# Designing a minibinder against a gamma-glutamylcyclotransferase AIG2-like protein

The target is a gamma-glutamylcyclotransferase AIG2-like domain-containing protein from Cytophagales.

Target sequence: MEYLFVYGTLLSTFPENPFRLFLEKNTQFVGEAFTYGKLFLVDYYPGLIPNNHHENHKVFGEIVNFNGSLDILAYLDEYEDFNSNDISNSLYIRELKECFLLENNKSFNCHTYIYNKNVDNLKFLTNGRFILR

Starting binder: MRRRSRSRNFTREQLLELIAYFKAKAKILERRVAAGGPNRDIAEDLLRRARRKIARYEAELREVEARQ

All structures and binding outcomes here are computer predictions, not measurements.

## 1. Positions 39 and 56

The binder receives aspartate in place of Asn39, a loop residue hydrogen-bonded to target Asp43, and phenylalanine in place of Arg56, which forms a salt bridge from helix 2 to target Glu78. The predicted complex is far more loosely bound, with no reliable pose. Charge repulsion and a lost salt bridge are both plausible causes, so the starting design remains the baseline.

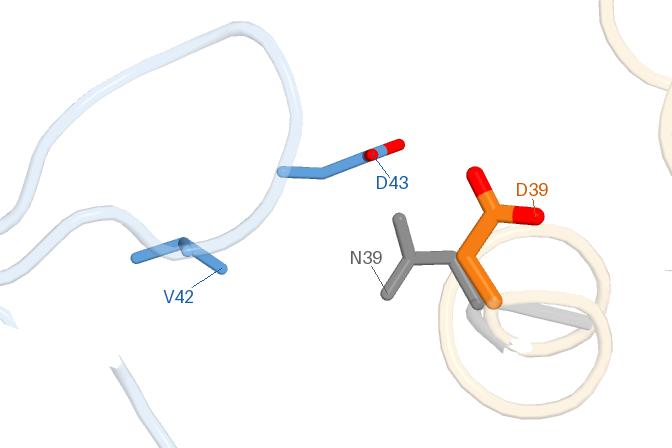
Aspartate in place of Asn39, overlaid on the earlier pose near target Val42 and Asp43, with the old side chain gray, the new one orange and target residues blue. Dashes in these pictures mark polar contacts in a single prediction; the text follows the consensus of the predictions, so the two can differ.

## 2. Position 39

Next comes tyrosine alone in place of Asn39, the partner of target Asp43. Predicted binding is severely impaired, and the baseline stays. The placement becomes uncertain, perhaps because this loop needs a small, neutral polar group.

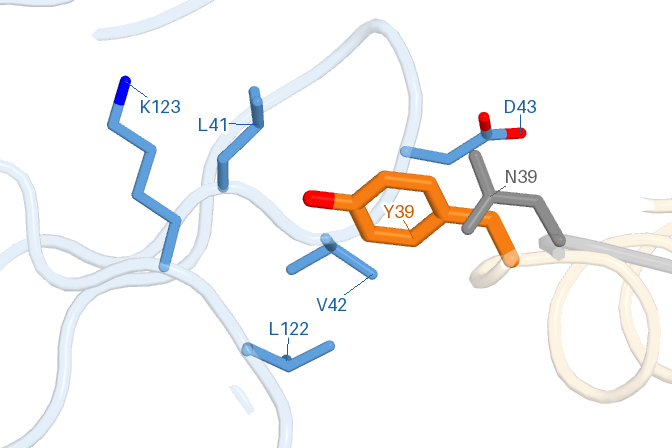
Tyrosine in place of Asn39, near target Val42, Asp43 and Leu122.

## 3. Position 21

Helix 1 takes histidine in place of Tyr21, which rests against target Pro18, Phe19 and Tyr79. The modelled grip improves, making this the new baseline. Histidine keeps the Phe19 and Tyr79 contacts as the pose shifts. Binder Glu17 takes over Pro18 but loses its hydrogen bond to target Tyr75, and binder Leu46 leaves target Tyr45. The smaller ring may let the helix settle more comfortably.

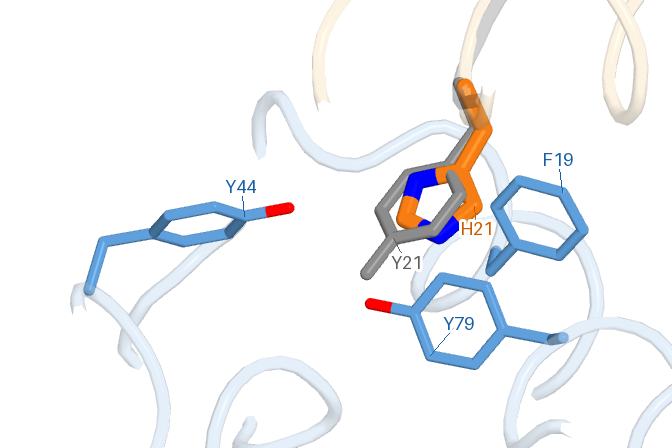
Histidine in place of Tyr21, with the old binder overlaid on the new pose, near target Phe19 and Tyr79.

## 4. Position 6

This round puts histidine in place of Arg6, a loop residue with no lasting target contact. The modelled complex seems about as tightly bound, and Arg6 stays. Histidine finds no steady partner either, which likely explains the indifference.

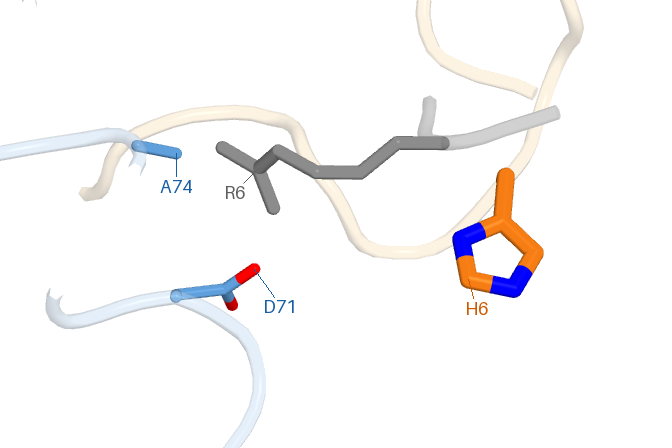
Histidine in place of Arg6, near target Asp71 and Ala74.

## 5. Position 18

Helix 1 takes glutamine in place of Leu18, which nestles against target Phe19, Tyr75 and Glu78. The binder is predicted to be greatly impaired, and leucine stays. No dependable pose emerges, probably because a polar amide cannot reproduce leucine's fit against the aromatic rings.

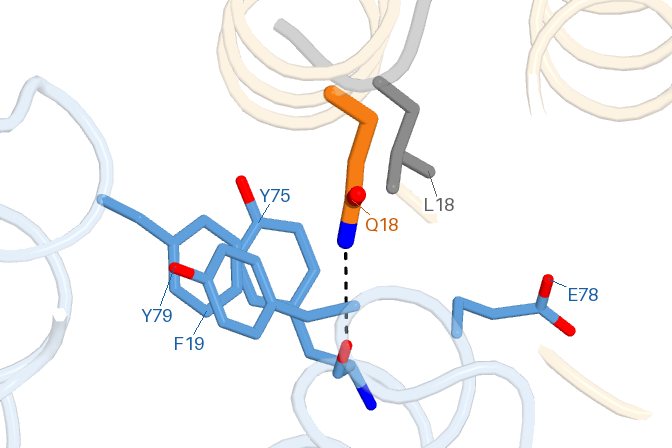
Glutamine in place of Leu18, near target Phe19, Tyr75 and Glu78.

## 6. Position 49

Helix 2 takes leucine in place of Arg49, which forms a salt bridge with target Asp81 and a hydrogen bond to the Asn89 backbone, despite the like charge of nearby target Lys117. The computed grip loosens sharply, so arginine stays. The binder has no clear placement. Leucine can make neither polar interaction, and that loss apparently outweighs any relief from repulsion.

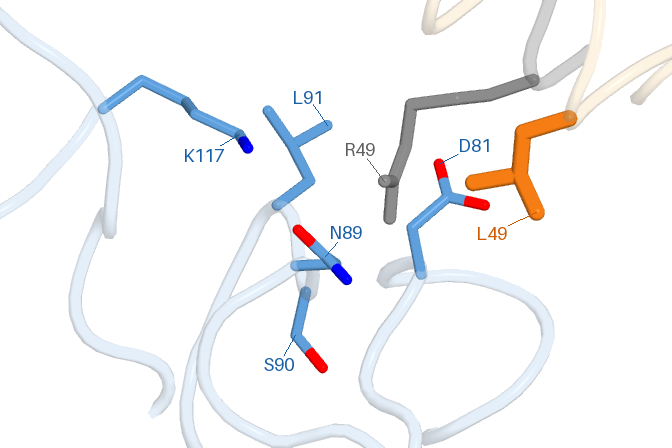
Leucine in place of Arg49, near target Asp81, Asn89 and Lys117.

## 7. Position 53

Here helix 2 carries valine in place of Lys53, which bridges target Glu78 and Asp81. The predicted complex is much more loosely bound, and lysine stays. The pose is unresolved, plausibly because valine has neither the reach nor the charge to pair with these acids.

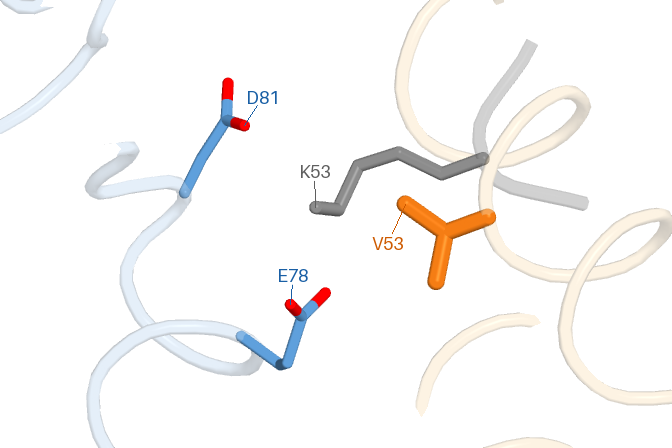
Valine in place of Lys53, near target Glu78 and Asp81.

## 8. Position 42

Helix 2 receives methionine in place of Ile42, which leans on target Lys117. Predicted binding improves, and methionine joins the baseline. It touches the same lysine, so the contacts do not explain the gain, though an unbranched, flexible chain may fit more easily.

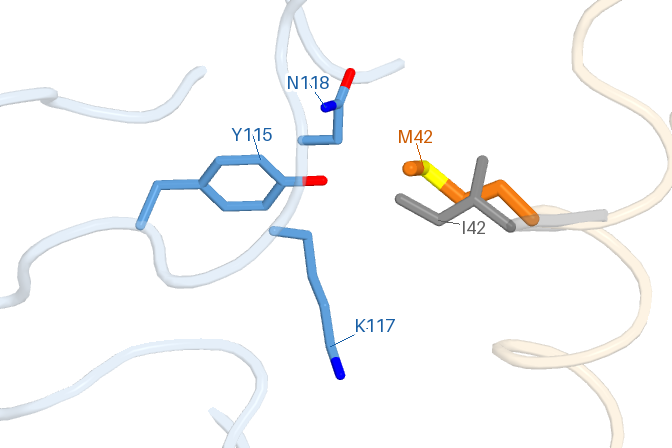
Methionine in place of Ile42, near target Tyr115 and Lys117.

## 9. Position 21

Now the binder has leucine in place of His21, which contacts target Phe19 and Tyr79. The modelled grip loosens greatly, and histidine stays. In a shifted pose, leucine touches Pro18 and Phe19 but not Tyr79, while binder Leu18 loses Phe19 and binder Phe10 loses target Tyr75. A flat ring may be needed to hold this arrangement.

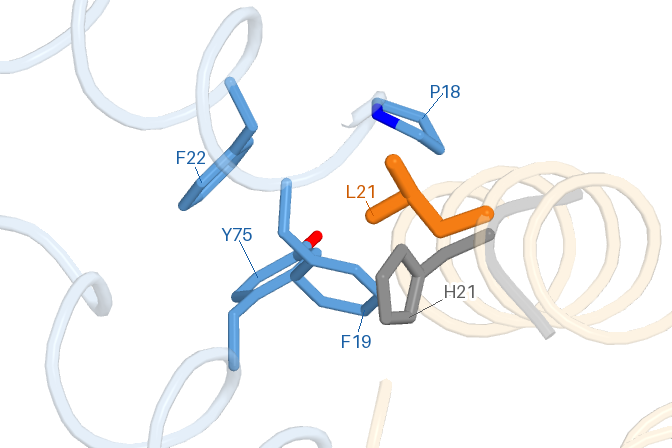
Leucine in place of His21, with the old binder overlaid on the new pose, near target Pro18 and Phe19.

## 10. Position 45

Helix 2 takes leucine in place of Asp45, which only grazes target Lys117. The complex is predicted to be far looser, so aspartate stays. Leucine makes no steady contact. Attraction to the lysine may matter, but so faint a contact hardly explains the size of the loss.

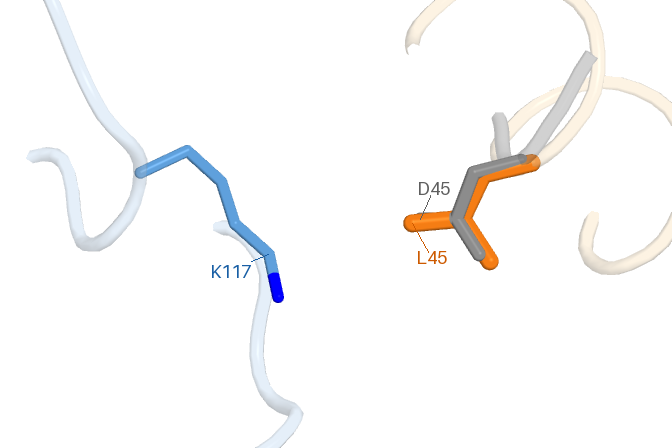
Leucine in place of Asp45, near target Lys117.

## 11. Positions 18 and 49

The binder carries isoleucine in place of Leu18, which contacts target Phe19, Tyr75 and Glu78, and glutamine in place of Arg49, the partner of target Asp81 and Asn89. Computed binding is badly impaired, and neither is kept. With no trustworthy pose, altered branching at 18 and lost charge at 49 both remain possible causes.

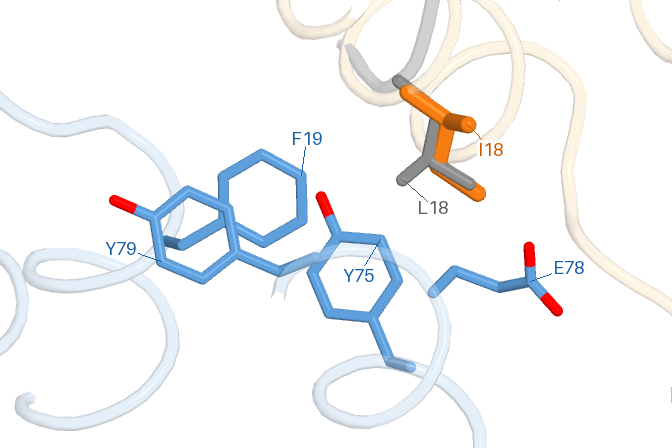
Isoleucine in place of Leu18, near target Phe19, Tyr75 and Glu78.

## 12. Position 28

Helix 1 takes leucine in place of Ile28, which lies against target Tyr44. The predicted grip is essentially unchanged, and isoleucine stays. Leucine meets the same ring, suggesting that either hydrophobic shape serves.

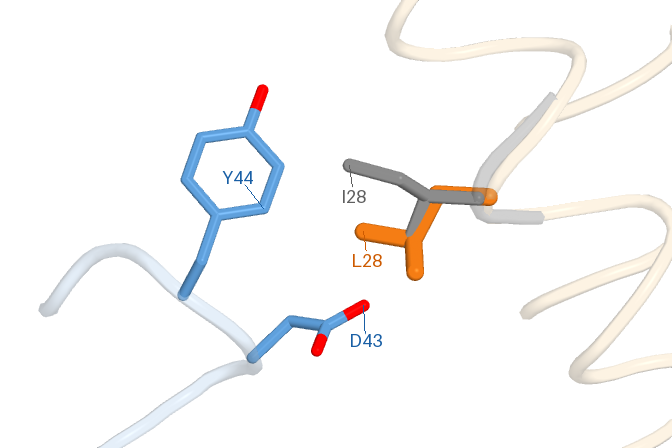
Leucine in place of Ile28, near target Asp43 and Tyr44.

## 13. Positions 22 and 29

Helix 1 receives tyrosine in place of Phe22, which touches target Glu78 and Tyr79, and phenylalanine in place of Leu29, which has no steady target contact. The modelled complex seems more tightly bound, and both enter the baseline. Tyr22 hydrogen-bonds to the backbone of Glu78 and Tyr79, Phe29 reaches target Asp43 and Tyr45, and binder Lys25 gains packing against target Tyr44. The added hydroxyl, the larger hydrophobic surface or both could be responsible.

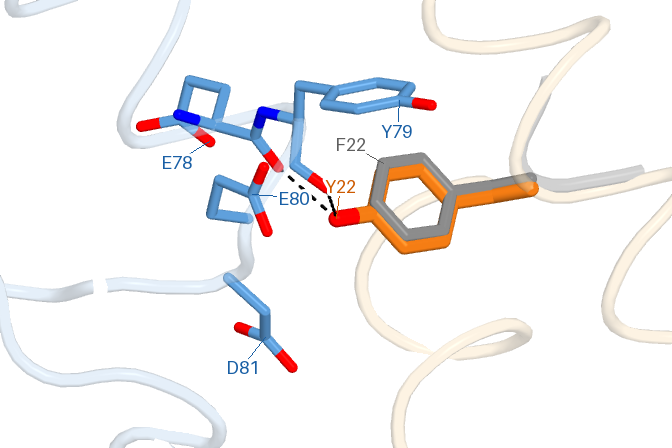
Tyrosine in place of binder Phe22, near target Glu78 and Tyr79.

## 14. Position 43

Helix 2 takes tyrosine in place of Ala43, which makes no lasting target contact. The binder is predicted to bind better, and this becomes the baseline. Tyrosine lies against target Asp43 and hydrogen-bonds to it, while binder Phe29 gives up that residue. Binder Asn39 gains a hydrogen bond to the target's Asn121 backbone. The long ring probably delivers a donor to an acid that alanine cannot reach.

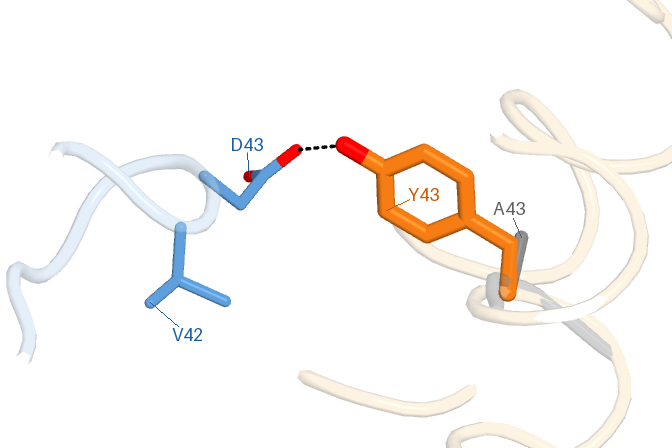
Tyrosine in place of Ala43, near target Val42 and Asp43.

## 15. Position 29

This round tests tryptophan in place of Phe29, which rests on target Tyr45. The computed grip loosens, and phenylalanine stays. Tryptophan touches target Asp43, Tyr44 and Tyr45, but binder Met42 loses a contact with target Val42. The extra bulk may disturb neighboring packing, so touching more residues need not help.

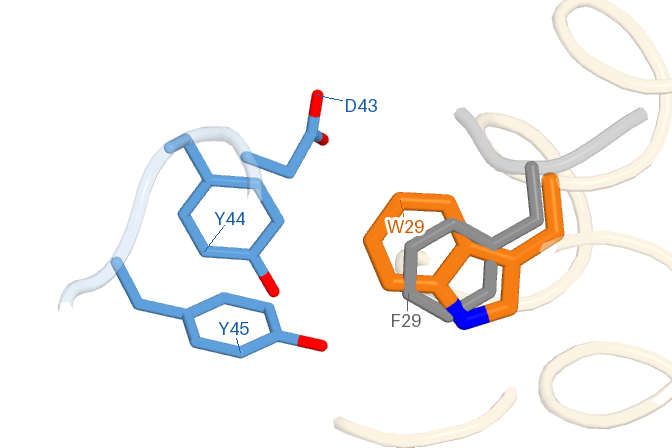
Tryptophan in place of Phe29, near target Asp43, Tyr44 and Tyr45.

## 16. Positions 21 and 49

The binder takes tyrosine in place of His21, beside target Phe19 and Tyr79, and threonine in place of Arg49, which holds target Asp81 and Asn89. The predicted complex is looser, and neither is adopted. Tyrosine keeps both aromatic contacts, but threonine only brushes Asp81. Binder Asn39 loses target Asn121, and binder Met42 loses target Val42 and Leu122. Rounds 3 and 6 suggest that both substitutions could contribute.

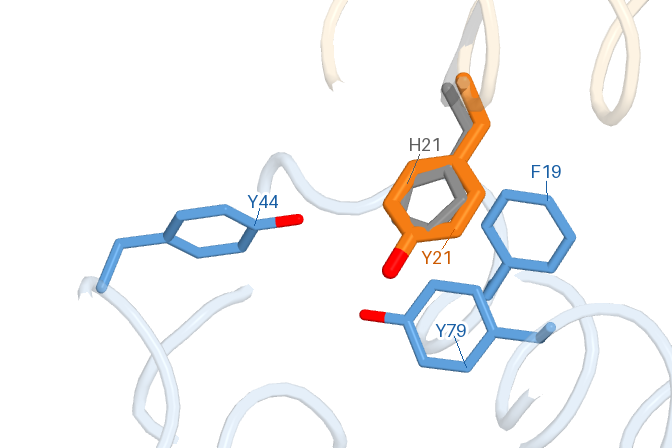
Tyrosine in place of His21, near target Phe19 and Tyr79.

## 17. Position 17

Helix 1 carries asparagine in place of Glu17, which lies against target Pro18 and Phe19. Modelled binding is impaired, and glutamate stays. Asparagine keeps both contacts, and binder His21 gains a hydrogen bond to the target's Tyr79 backbone. However, binder Phe29, Asn39 and Met42 lose target Tyr45, Asn121 and Val42, respectively, perhaps through a subtle change in how the helices sit.

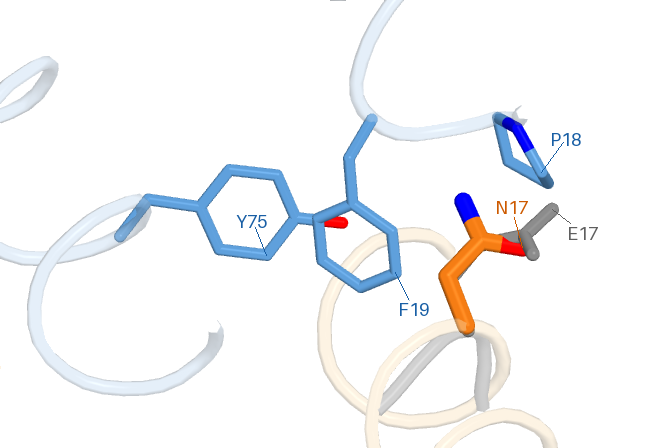
Asparagine in place of Glu17, near target Pro18 and Phe19.

## 18. Positions 11 and 24

The binder receives serine in place of Thr11, in a loop, and phenylalanine in place of Ala24, in helix 1. Neither original residue steadily touches the target. The predicted grip is about the same, and the baseline stands. Serine makes no lasting contact, and Phe24 reaches target Tyr44 while binder Met42 loses target Val42. The gain and loss may cancel.

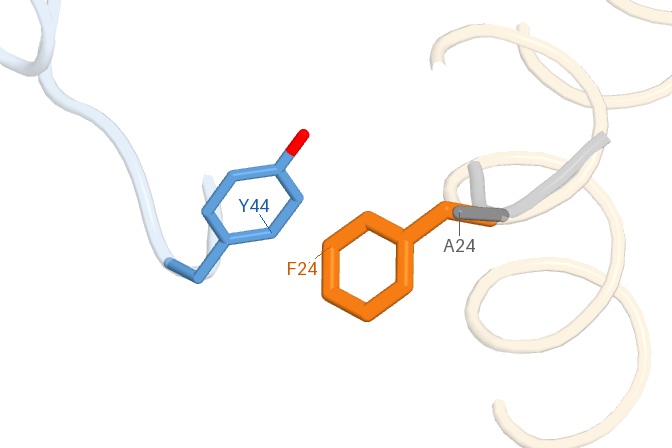
Phenylalanine in place of Ala24, near target Tyr44.

## 19. Position 10

The loop before helix 1 takes proline in place of Phe10, which covers target Ala74, Tyr75 and Glu78. The modelled complex seems far more loosely bound, and phenylalanine stays. Proline holds none of these contacts, and binder Glu17 and Met42 lose target Phe19 and Val42, respectively. The aromatic ring likely anchors this end, though proline's rigid backbone may also interfere.

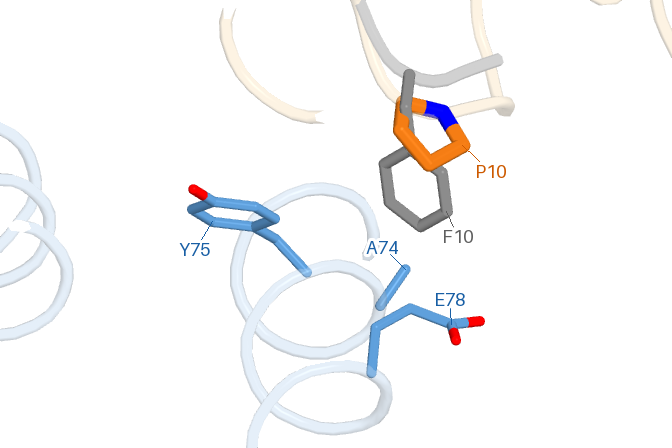
Proline in place of Phe10, near target Ala74, Tyr75 and Glu78.

## What this target wants from a binder

The best design is the baseline from round 14, carrying His21, Tyr22, Phe29, Met42 and Tyr43. It is predicted to bind far better than the starting design, with a confidently modelled interface.

Final binder: MRRRSRSRNFTREQLLELIAHYKAKAKIFERRVAAGGPNRDMYEDLLRRARRKIARYEAELREVEARQ

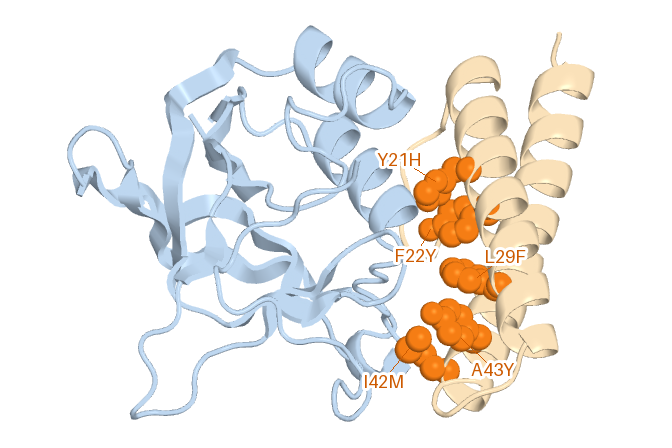
The whole final complex, with the target pale blue, the binder pale orange and side chains that differ from the start as orange spheres.

Against the target patch of Phe19, Tyr75 and Tyr79, the predictions favor close packing by the binder's Phe10, Leu18 and a compact ring at 21, preferably histidine. Glutamate is preferred to asparagine at binder position 17.

Around target Glu78 and Asp81, they favor long, positively charged side chains, the binder's Arg49 and Lys53. Binder Tyr22 and Tyr57 add hydrogen bonds here, although Tyr22 is tested only together with Phe29, and Tyr57 is never varied.

Along target Val42 to Tyr45, they favor a binder with isoleucine or leucine at 28, phenylalanine at 29, flexible methionine at 42 and a hydrogen-bonding tyrosine at 43. The binder's Asn39 and Asp45 are best retained.

The predictions disfavor removing the charge at binder positions 45, 49 or 53, as well as proline at 10, glutamine at 18, leucine at 21, and the bulk of tryptophan at 29 or tyrosine at 39.